Biochemist: How does a small protein grip a surface where exposed aromatic and aliphatic side chains lie among charged ones? It has to cover the greasy parts without stranding the charges. Our target is a bacterial DNA polymerase beta domain protein region, and our binder is an 85-residue minibinder.

Target sequence: MQGDGTSILMKLAEKVRNKYPQARVWLFGSHARGTATKESDLDICVVLPEVHPDDRLAVSDMAWEIGFDCDVHVSTIVVSERNFEEGPVSSSPLVETIRTEGIAA

Starting binder: KRKLKKRYFKFDREFERFIKYMKKKDGNSKEVKELIKEARKINRKFERYFQKDFDGDGKNPISEDEIRNAIRKAYDLLQEAKEDQ

This is the structural model for those sequences.
Amino acid sequence: MQGDGTSILMKLAEKVRNKYPQARVWLFGSHARGTATKESDLDICVVLPEVHPDDRLAVSDMAWEIGFDCDVHVSTIVVSERNFEEGPVSSSPLVETIRTEGIAA
Amino acid sequence: KRKLKKRYFKFDREFERFIKYMKKKDGNSKEVKELIKEARKINRKFERYFQKDFDGDGKNPISEDEIRNAIRKAYDLLQEAKEDQ
Repeated sequence: MQGDGTSILMKLAEKVRNKYPQARVWLFGSHARGTATKESDLDICVVLPEVHPDDRLAVSDMAWEIGFDCDVHVSTIVVSERNFEEGPVSSSPLVETIRTEGIAA
Repeated sequence: KRKLKKRYFKFDREFERFIKYMKKKDGNSKEVKELIKEARKINRKFERYFQKDFDGDGKNPISEDEIRNAIRKAYDLLQEAKEDQ
């Protein structure tokens, strides 16, 4: 494994913020918990003010490029600020995991 | 759905390793650029099939058969490219 989870998180956050300056980017899952193995995906959540289908694809392309360069699979989830902060999604097990153990970029 | 995801990840790792081999050998040749472009197309199909839709835009536009066919075609291209070496 050529890079650690936090350095990869920072690279992806920089790339995402070049296109989406207000993006919030979180590392979660096993890398955030410190329990990752060599086989673990790097789990990233990207929070944007609004989310359209093209935004998901753009973030996925960026994550793929970083993952390709770093020899790690980068898994992304793209969520609107509204859904991350409010409503039923904000109370989901996934968002709760990000809030409790996530590492912000 | 989980079996298909594991199959995709295995294929993706193999494809990326071959592209890196070709890049080390030939640099950013036209063939290497086309292989990277194909890998991105498959990743986009994977994302469209597996991505969670938290914001309710409801677009899950490709079928399981479509992603299976895309993986099979990409595997055939990978084998063909390896044979050309």

Structural biologist: Every structure and effect we discuss is computed, and none is verified by measurement. Initially, the binder's first two helices lie against the target helix bearing W64 and F68, while a binder loop reaches the target's I77 to N83. Each variant carries swaps in the binder and is compared with the incumbent, the best design so far.

Biochemist: Would you expect K20Y, I36L and D57W together to destabilise the complex?

Structural biologist: Yes, it is likely destabilised. The variant has no reliable pose, so I can only describe what is replaced. The binder's K20 pairs with target D71, I36 rests on target W64, and D57 pairs with target R56. Removing both salt bridges may hurt, but no swap can be singled out.

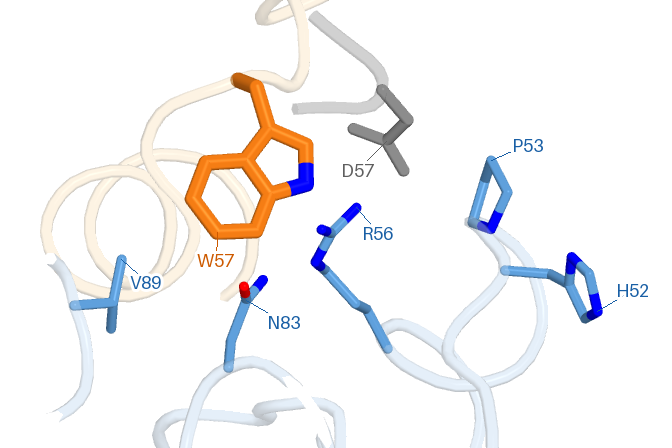
D57W, overlaid on the earlier pose near target P53, R56 and N83, with the old side chain gray, the new one orange and target residues blue. Each close-up shows one of several predicted models, with close polar atoms joined by dashes; the discussion ignores those that don't recur across predictions.

Biochemist: Is binding enhanced by K20R, N43F and Q51E?

Structural biologist: No, predicted binding is diminished, again with no trustworthy pose. Arginine keeps the charge at binder position 20, but phenylalanine cannot make N43's hydrogen bond to target S60, and glutamate adds a charge where Q51 meets target R56. Any of them might be responsible.

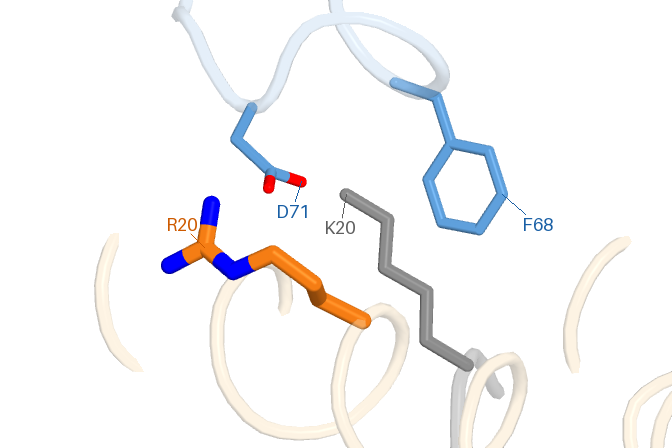
K20R beside target F68 and D71.

Biochemist: Does the F9L, N43Q variant bind more tightly or more loosely than the incumbent?

Structural biologist: More loosely, in the model. It shrinks the side chain against target H73 and lengthens the amide beside target S60 and W64. The variant cannot be placed with confidence, so the cause stays open.

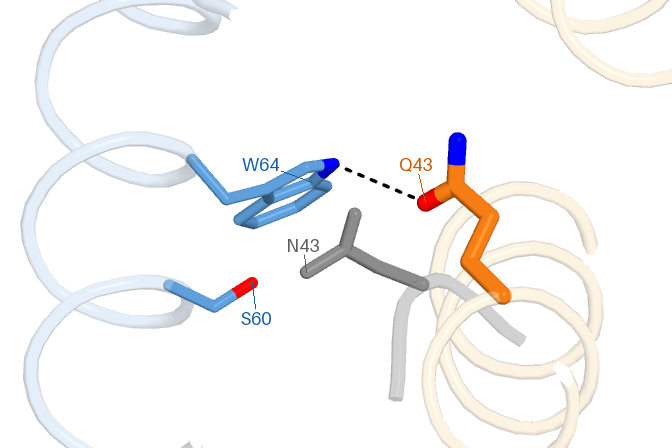
N43Q beside target S60 and W64.

Biochemist: Is I36V expected to raise or reduce affinity?

Structural biologist: It is expected to reduce it. The binder's I36, in the second helix, lies against target W64, and valine is a methylene shorter. It may cover the ring less well, though no dependable pose confirms that.

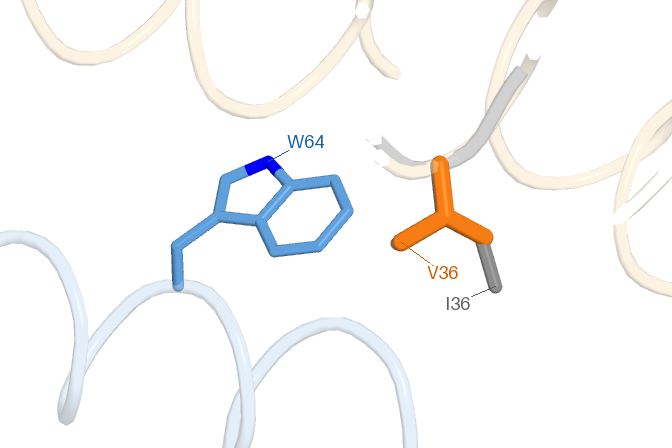
I36V beside target W64.

Biochemist: Would D55H destabilise the complex?

Structural biologist: Yes, it likely would. The binder's loop residue D55 touches target V51 and hydrogen-bonds to target S80 and N83. A bulkier, largely neutral ring may suit that polar niche poorly, but its placement is uncertain. The starting design remains the incumbent.

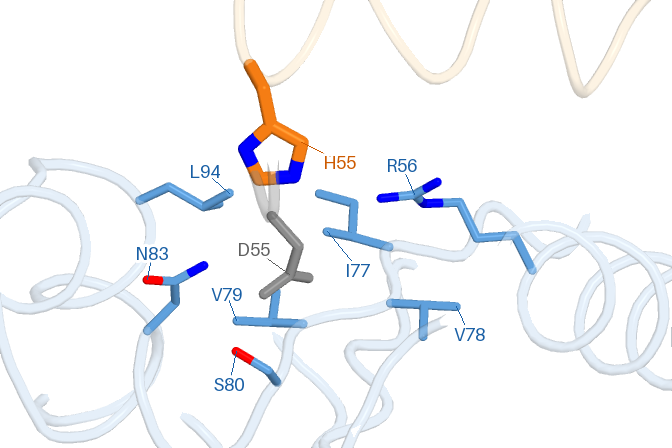
D55H, overlaid on the earlier pose near target R56, S80 and N83.

Biochemist: Do E16K, E47D and N60D enhance binding?

Structural biologist: Yes, predicted binding is greatly enhanced, and all three are carried forward. In the binder's first helix, E16 hydrogen-bonds to target W64 and touches F68, whereas K16 lies against both rings. In the second, D47 hydrogen-bonds to target S60, which E47 only rests against. Binder position 60 makes no lasting contact either way, while binder I19 now reaches target W64. Lysine plausibly suits this aromatic, acid-flanked patch, but the credit belongs to the set.

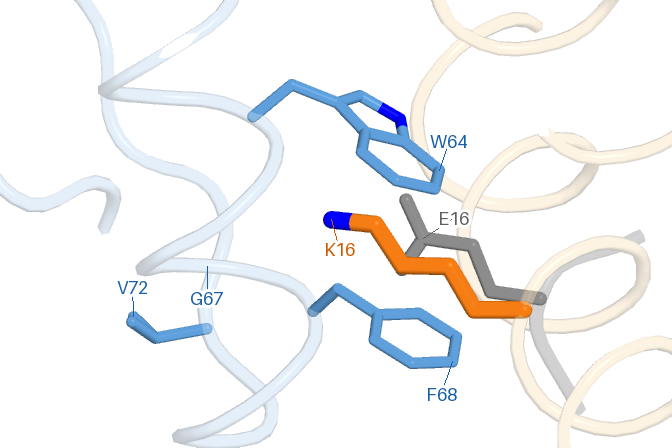
E16K beside target W64, G67, F68 and V72.

Biochemist: Does N43R bind more tightly or more loosely?

Structural biologist: More tightly, by prediction, so it becomes the incumbent. The binder's N43 touches target W64 and hydrogen-bonds to the S60 backbone. Arginine lies along both residues and extends to the target's strand, bonding to T76 and the V74 backbone. Its length apparently lets it span helix and strand.

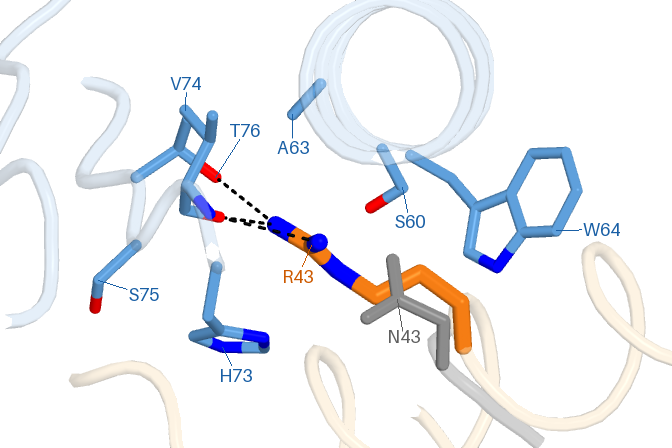
N43R among target S60, W64, V74 and T76.

Biochemist: What should R40E, K52Y and D57H do to affinity?

Structural biologist: They are expected to reduce it. The binder's R40 pairs with target D61, so glutamate puts like charges together. H57 gives up D57's salt bridge to target R56, and Y52 finds no stable partner where lysine only grazes that residue. Binder R43 also leaves the target's V74 backbone. Poorer charge matching is a reasonable guess.

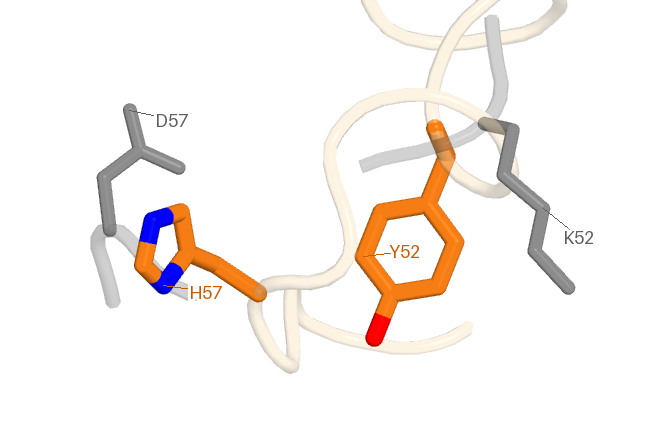
D57H and K52Y, with the old binder overlaid on the new pose and no target residue near enough to draw.

Biochemist: Would you expect F54R to destabilise the complex?

Structural biologist: Yes, it is likely severely destabilised. The binder's F54 nestles against target I77, V79, V89 and L94, and its backbone bonds to N83. Arginine holds none of this, and farther away binder K20 loses target F68. A charged group is probably unwelcome in so hydrophobic a patch.

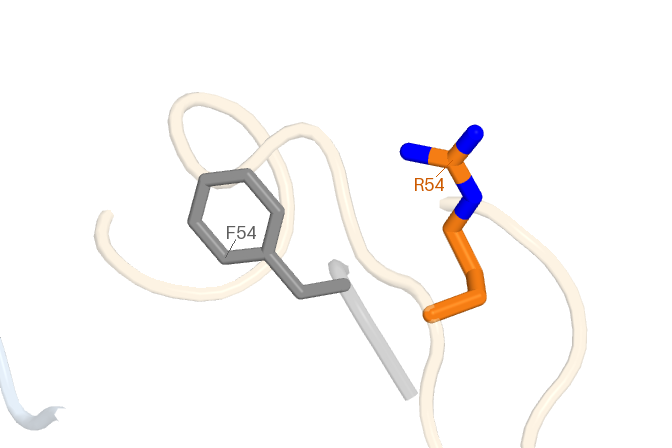
F54R, with the old binder overlaid on the new pose and no target residue near enough to draw.

Biochemist: Is binding enhanced by K16R?

Structural biologist: No, it is essentially unaltered in the prediction, so lysine stays. Arginine keeps target F68 but trades W64 for V72 and a salt bridge with D71. Elsewhere, hydrogen bonds from binder D12 to target W64 and binder Q51 to target T76 disappear. Gains and losses may cancel.

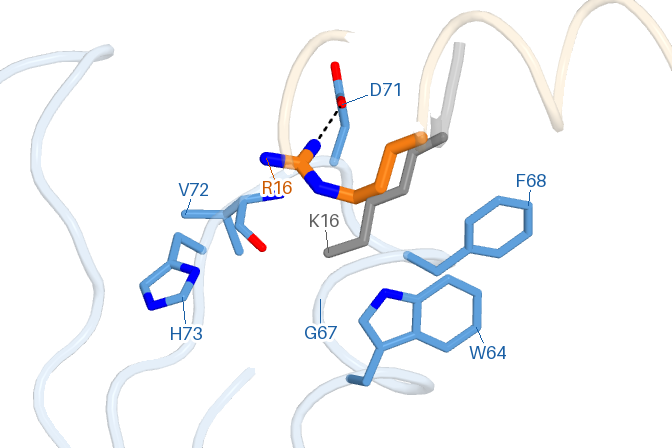
K16R among target W64, F68, D71 and V72.

Biochemist: With R43L, is binding tighter or looser?

Structural biologist: Much looser, the model says. Leucine cannot make arginine's hydrogen bonds to target V74 and T76, and it fails to keep even the packing on S60 and W64. Binder I19 and A39 also come away from target W64. Hydrophobicity alone seems inadequate at this position.

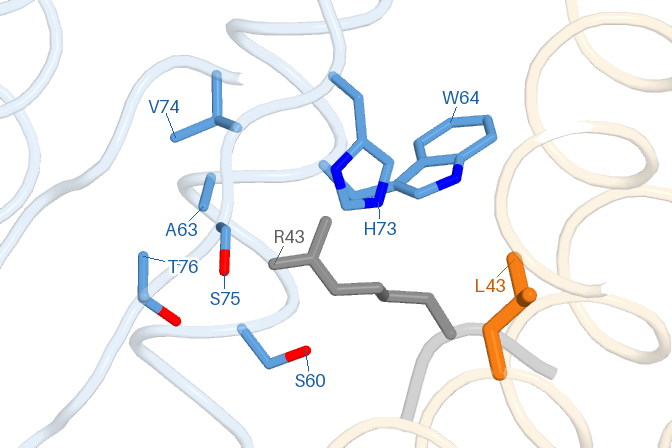
R43L near target S60, W64, V74 and T76.

Biochemist: Are R40K and R43Q together expected to enhance or reduce affinity?

Structural biologist: They are expected to do neither, and the incumbent stands. Binder K40 still touches target D61 and W64, but its salt bridge moves from D61 to E65. Binder Q43 loses the target's strand, yet keeps W64 and bonds to the S60 backbone, as asparagine does. Either both swaps are tolerated or one offsets the other.

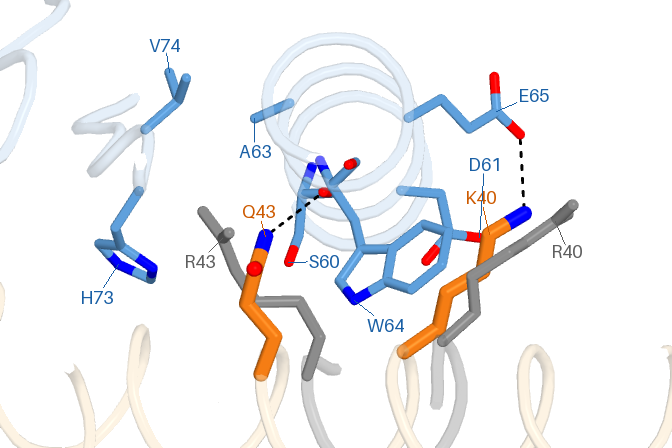
R43Q and R40K near target S60, D61, W64 and E65.

Biochemist: Would D47Y, D55N and K59L destabilise the complex?

Structural biologist: Yes, probably by a wide margin. Binder Y47 exchanges the hydrogen bond to target S60 for packing on R56, L57 and S60. Binder N55 keeps several hydrogen bonds but loses the salt bridge that D55 now makes with target R56. Binder L59 touches target P53, as lysine does, and adds R56. Binder R43 also slips off target S60 and V74. The added packing seems not to repay the lost polar contacts, though I cannot divide the blame.

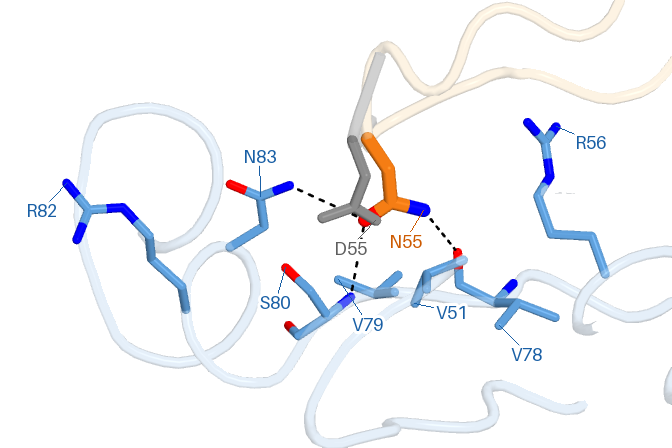
D55N among target V51, R56, V78, S80 and N83.

Biochemist: Does pairing F9L with R40K enhance binding?

Structural biologist: Yes, predicted binding is enhanced, and both swaps enter the incumbent. Binder L9 keeps target H73 but drops phenylalanine's contact with D41. Binder K40 again pairs with target E65 in place of D61, while binder R43 loses its bond to target T76. These contacts do not clearly explain the gain. Both swaps appear earlier in variants that bring no improvement, so context seems to matter.

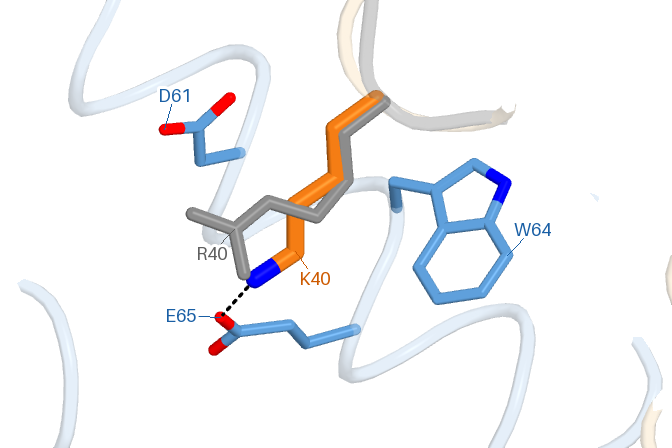
R40K beside target D61, W64 and E65.

Biochemist: Does the K20V, R43E variant bind more tightly or more loosely?

Structural biologist: It is modelled as binding more loosely. Binder V20 still touches target F68, but loses lysine's bond to that backbone and its salt bridge with D71. Binder E43 keeps only target W64, leaving S60 and V74. Both swaps remove positive charge facing an acidic surface, which may be the cost.

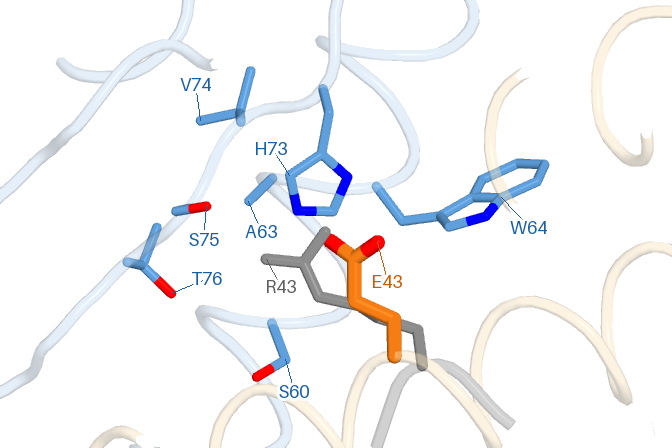
R43E near target S60, W64 and V74.

Biochemist: Is A39S expected to be affinity-enhancing or affinity-reducing?

Structural biologist: Neither is expected, so alanine stays. In the binder's second helix, serine sits against target W64 just as alanine does, and its hydroxyl gains no hydrogen bond to the target. Either small side chain appears to fit.

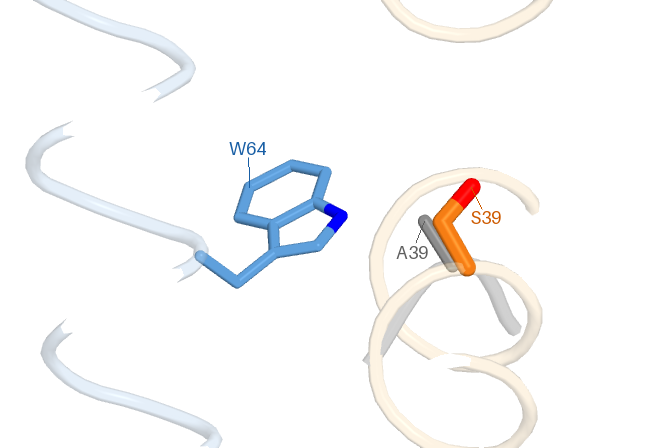
A39S beside target W64.

Biochemist: Would you expect F54L with D55T to destabilise the complex?

Structural biologist: No, stability likely stays about the same, and the incumbent is kept. Binder L54 retains only target I77 from the hydrophobic patch. Binder T55 loses aspartate's salt bridge and hydrogen bonds, merely brushing target R56, V78, N83 and V89. The contacts do not explain why so much loss is tolerated, and they caution against calling either original residue indispensable.

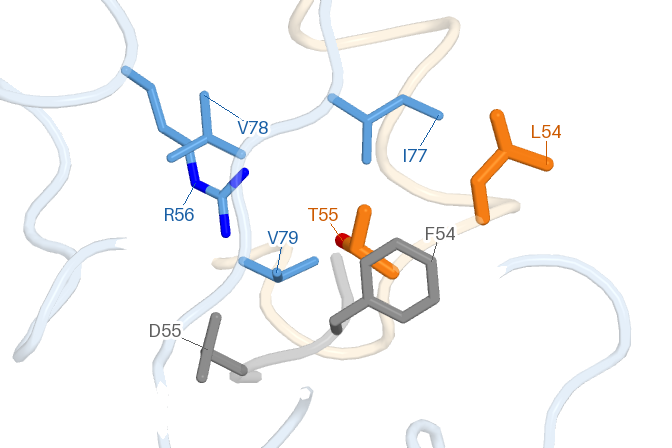
D55T and F54L near target R56, I77, V78 and V79, with the old binder overlaid on the new pose.

Biochemist: Is binding enhanced by R44E and D53G?

Structural biologist: No, the prediction is that it is diminished. Binder E44 still touches target L57 but forfeits arginine's salt bridge to D61. Binder G53 loses aspartate's bridge to target R56, and neighbouring F54 loses its backbone bond to target N83. Broken ion pairs and a floppier loop could both contribute.

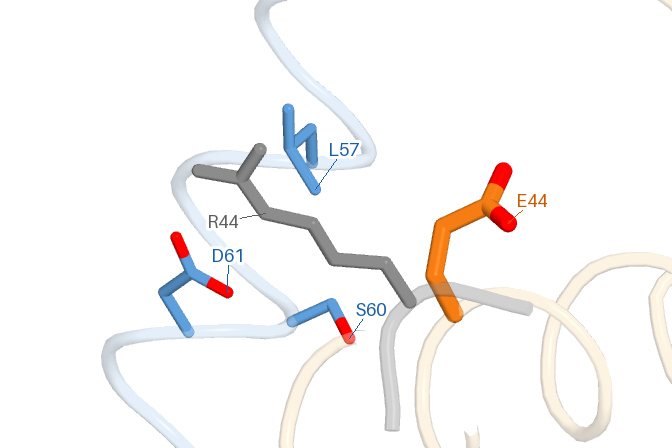
R44E beside target L57, S60 and D61.

Biochemist: Which design is best overall?

Structural biologist: The one carrying F9L, E16K, R40K, N43R, E47D and N60D. It is predicted to bind far better than the start, with a confidently modelled interface.

Final binder: KRKLKKRYLKFDREFKRFIKYMKKKDGNSKEVKELIKEAKKIRRKFDRYFQKDFDGDGKDPISEDEIRNAIRKAYDLLQEAKEDQ

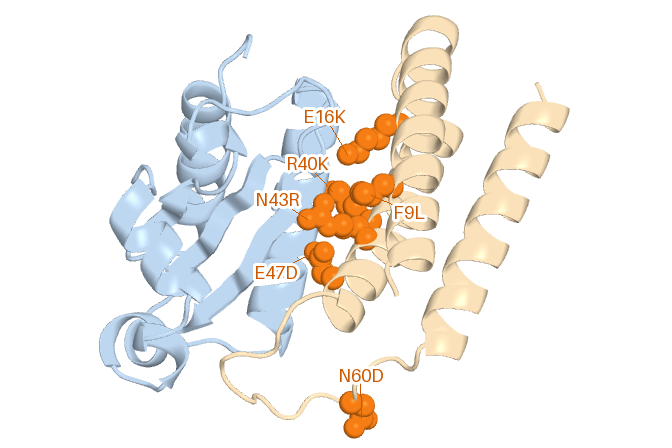
The final complex, with the target pale blue, the binder pale orange and side chains that differ from the start as orange spheres.

Biochemist: So what does this target want from a binder?

Structural biologist: The predictions favour covering the target's W64 and F68 with the binder's aliphatic I19 and I36, a small residue at 39, and the long stems of basic side chains. Lysine or arginine serves at binder position 16, and positive charges at 20, 40 and 44 meet target D71, E65 and D61. Binder position 43 favours a long hydrogen-bond donor, with arginine the best supported, and D47 supplies a bond to target S60.

In the loop, the predictions favour a hydrophobic residue at binder position 54, facing the target's I77 patch, and aspartates at 53, 55 and 57 around target R56, although threonine at 55 is tolerated alongside leucine at 54. The clearest things to avoid are arginine at 54 and leucine at 43, followed by histidine at 55 and valine at 36, both judged only in the starting design. Acids at 40, 43 or 44 also look unfavourable, though that evidence comes from combined swaps.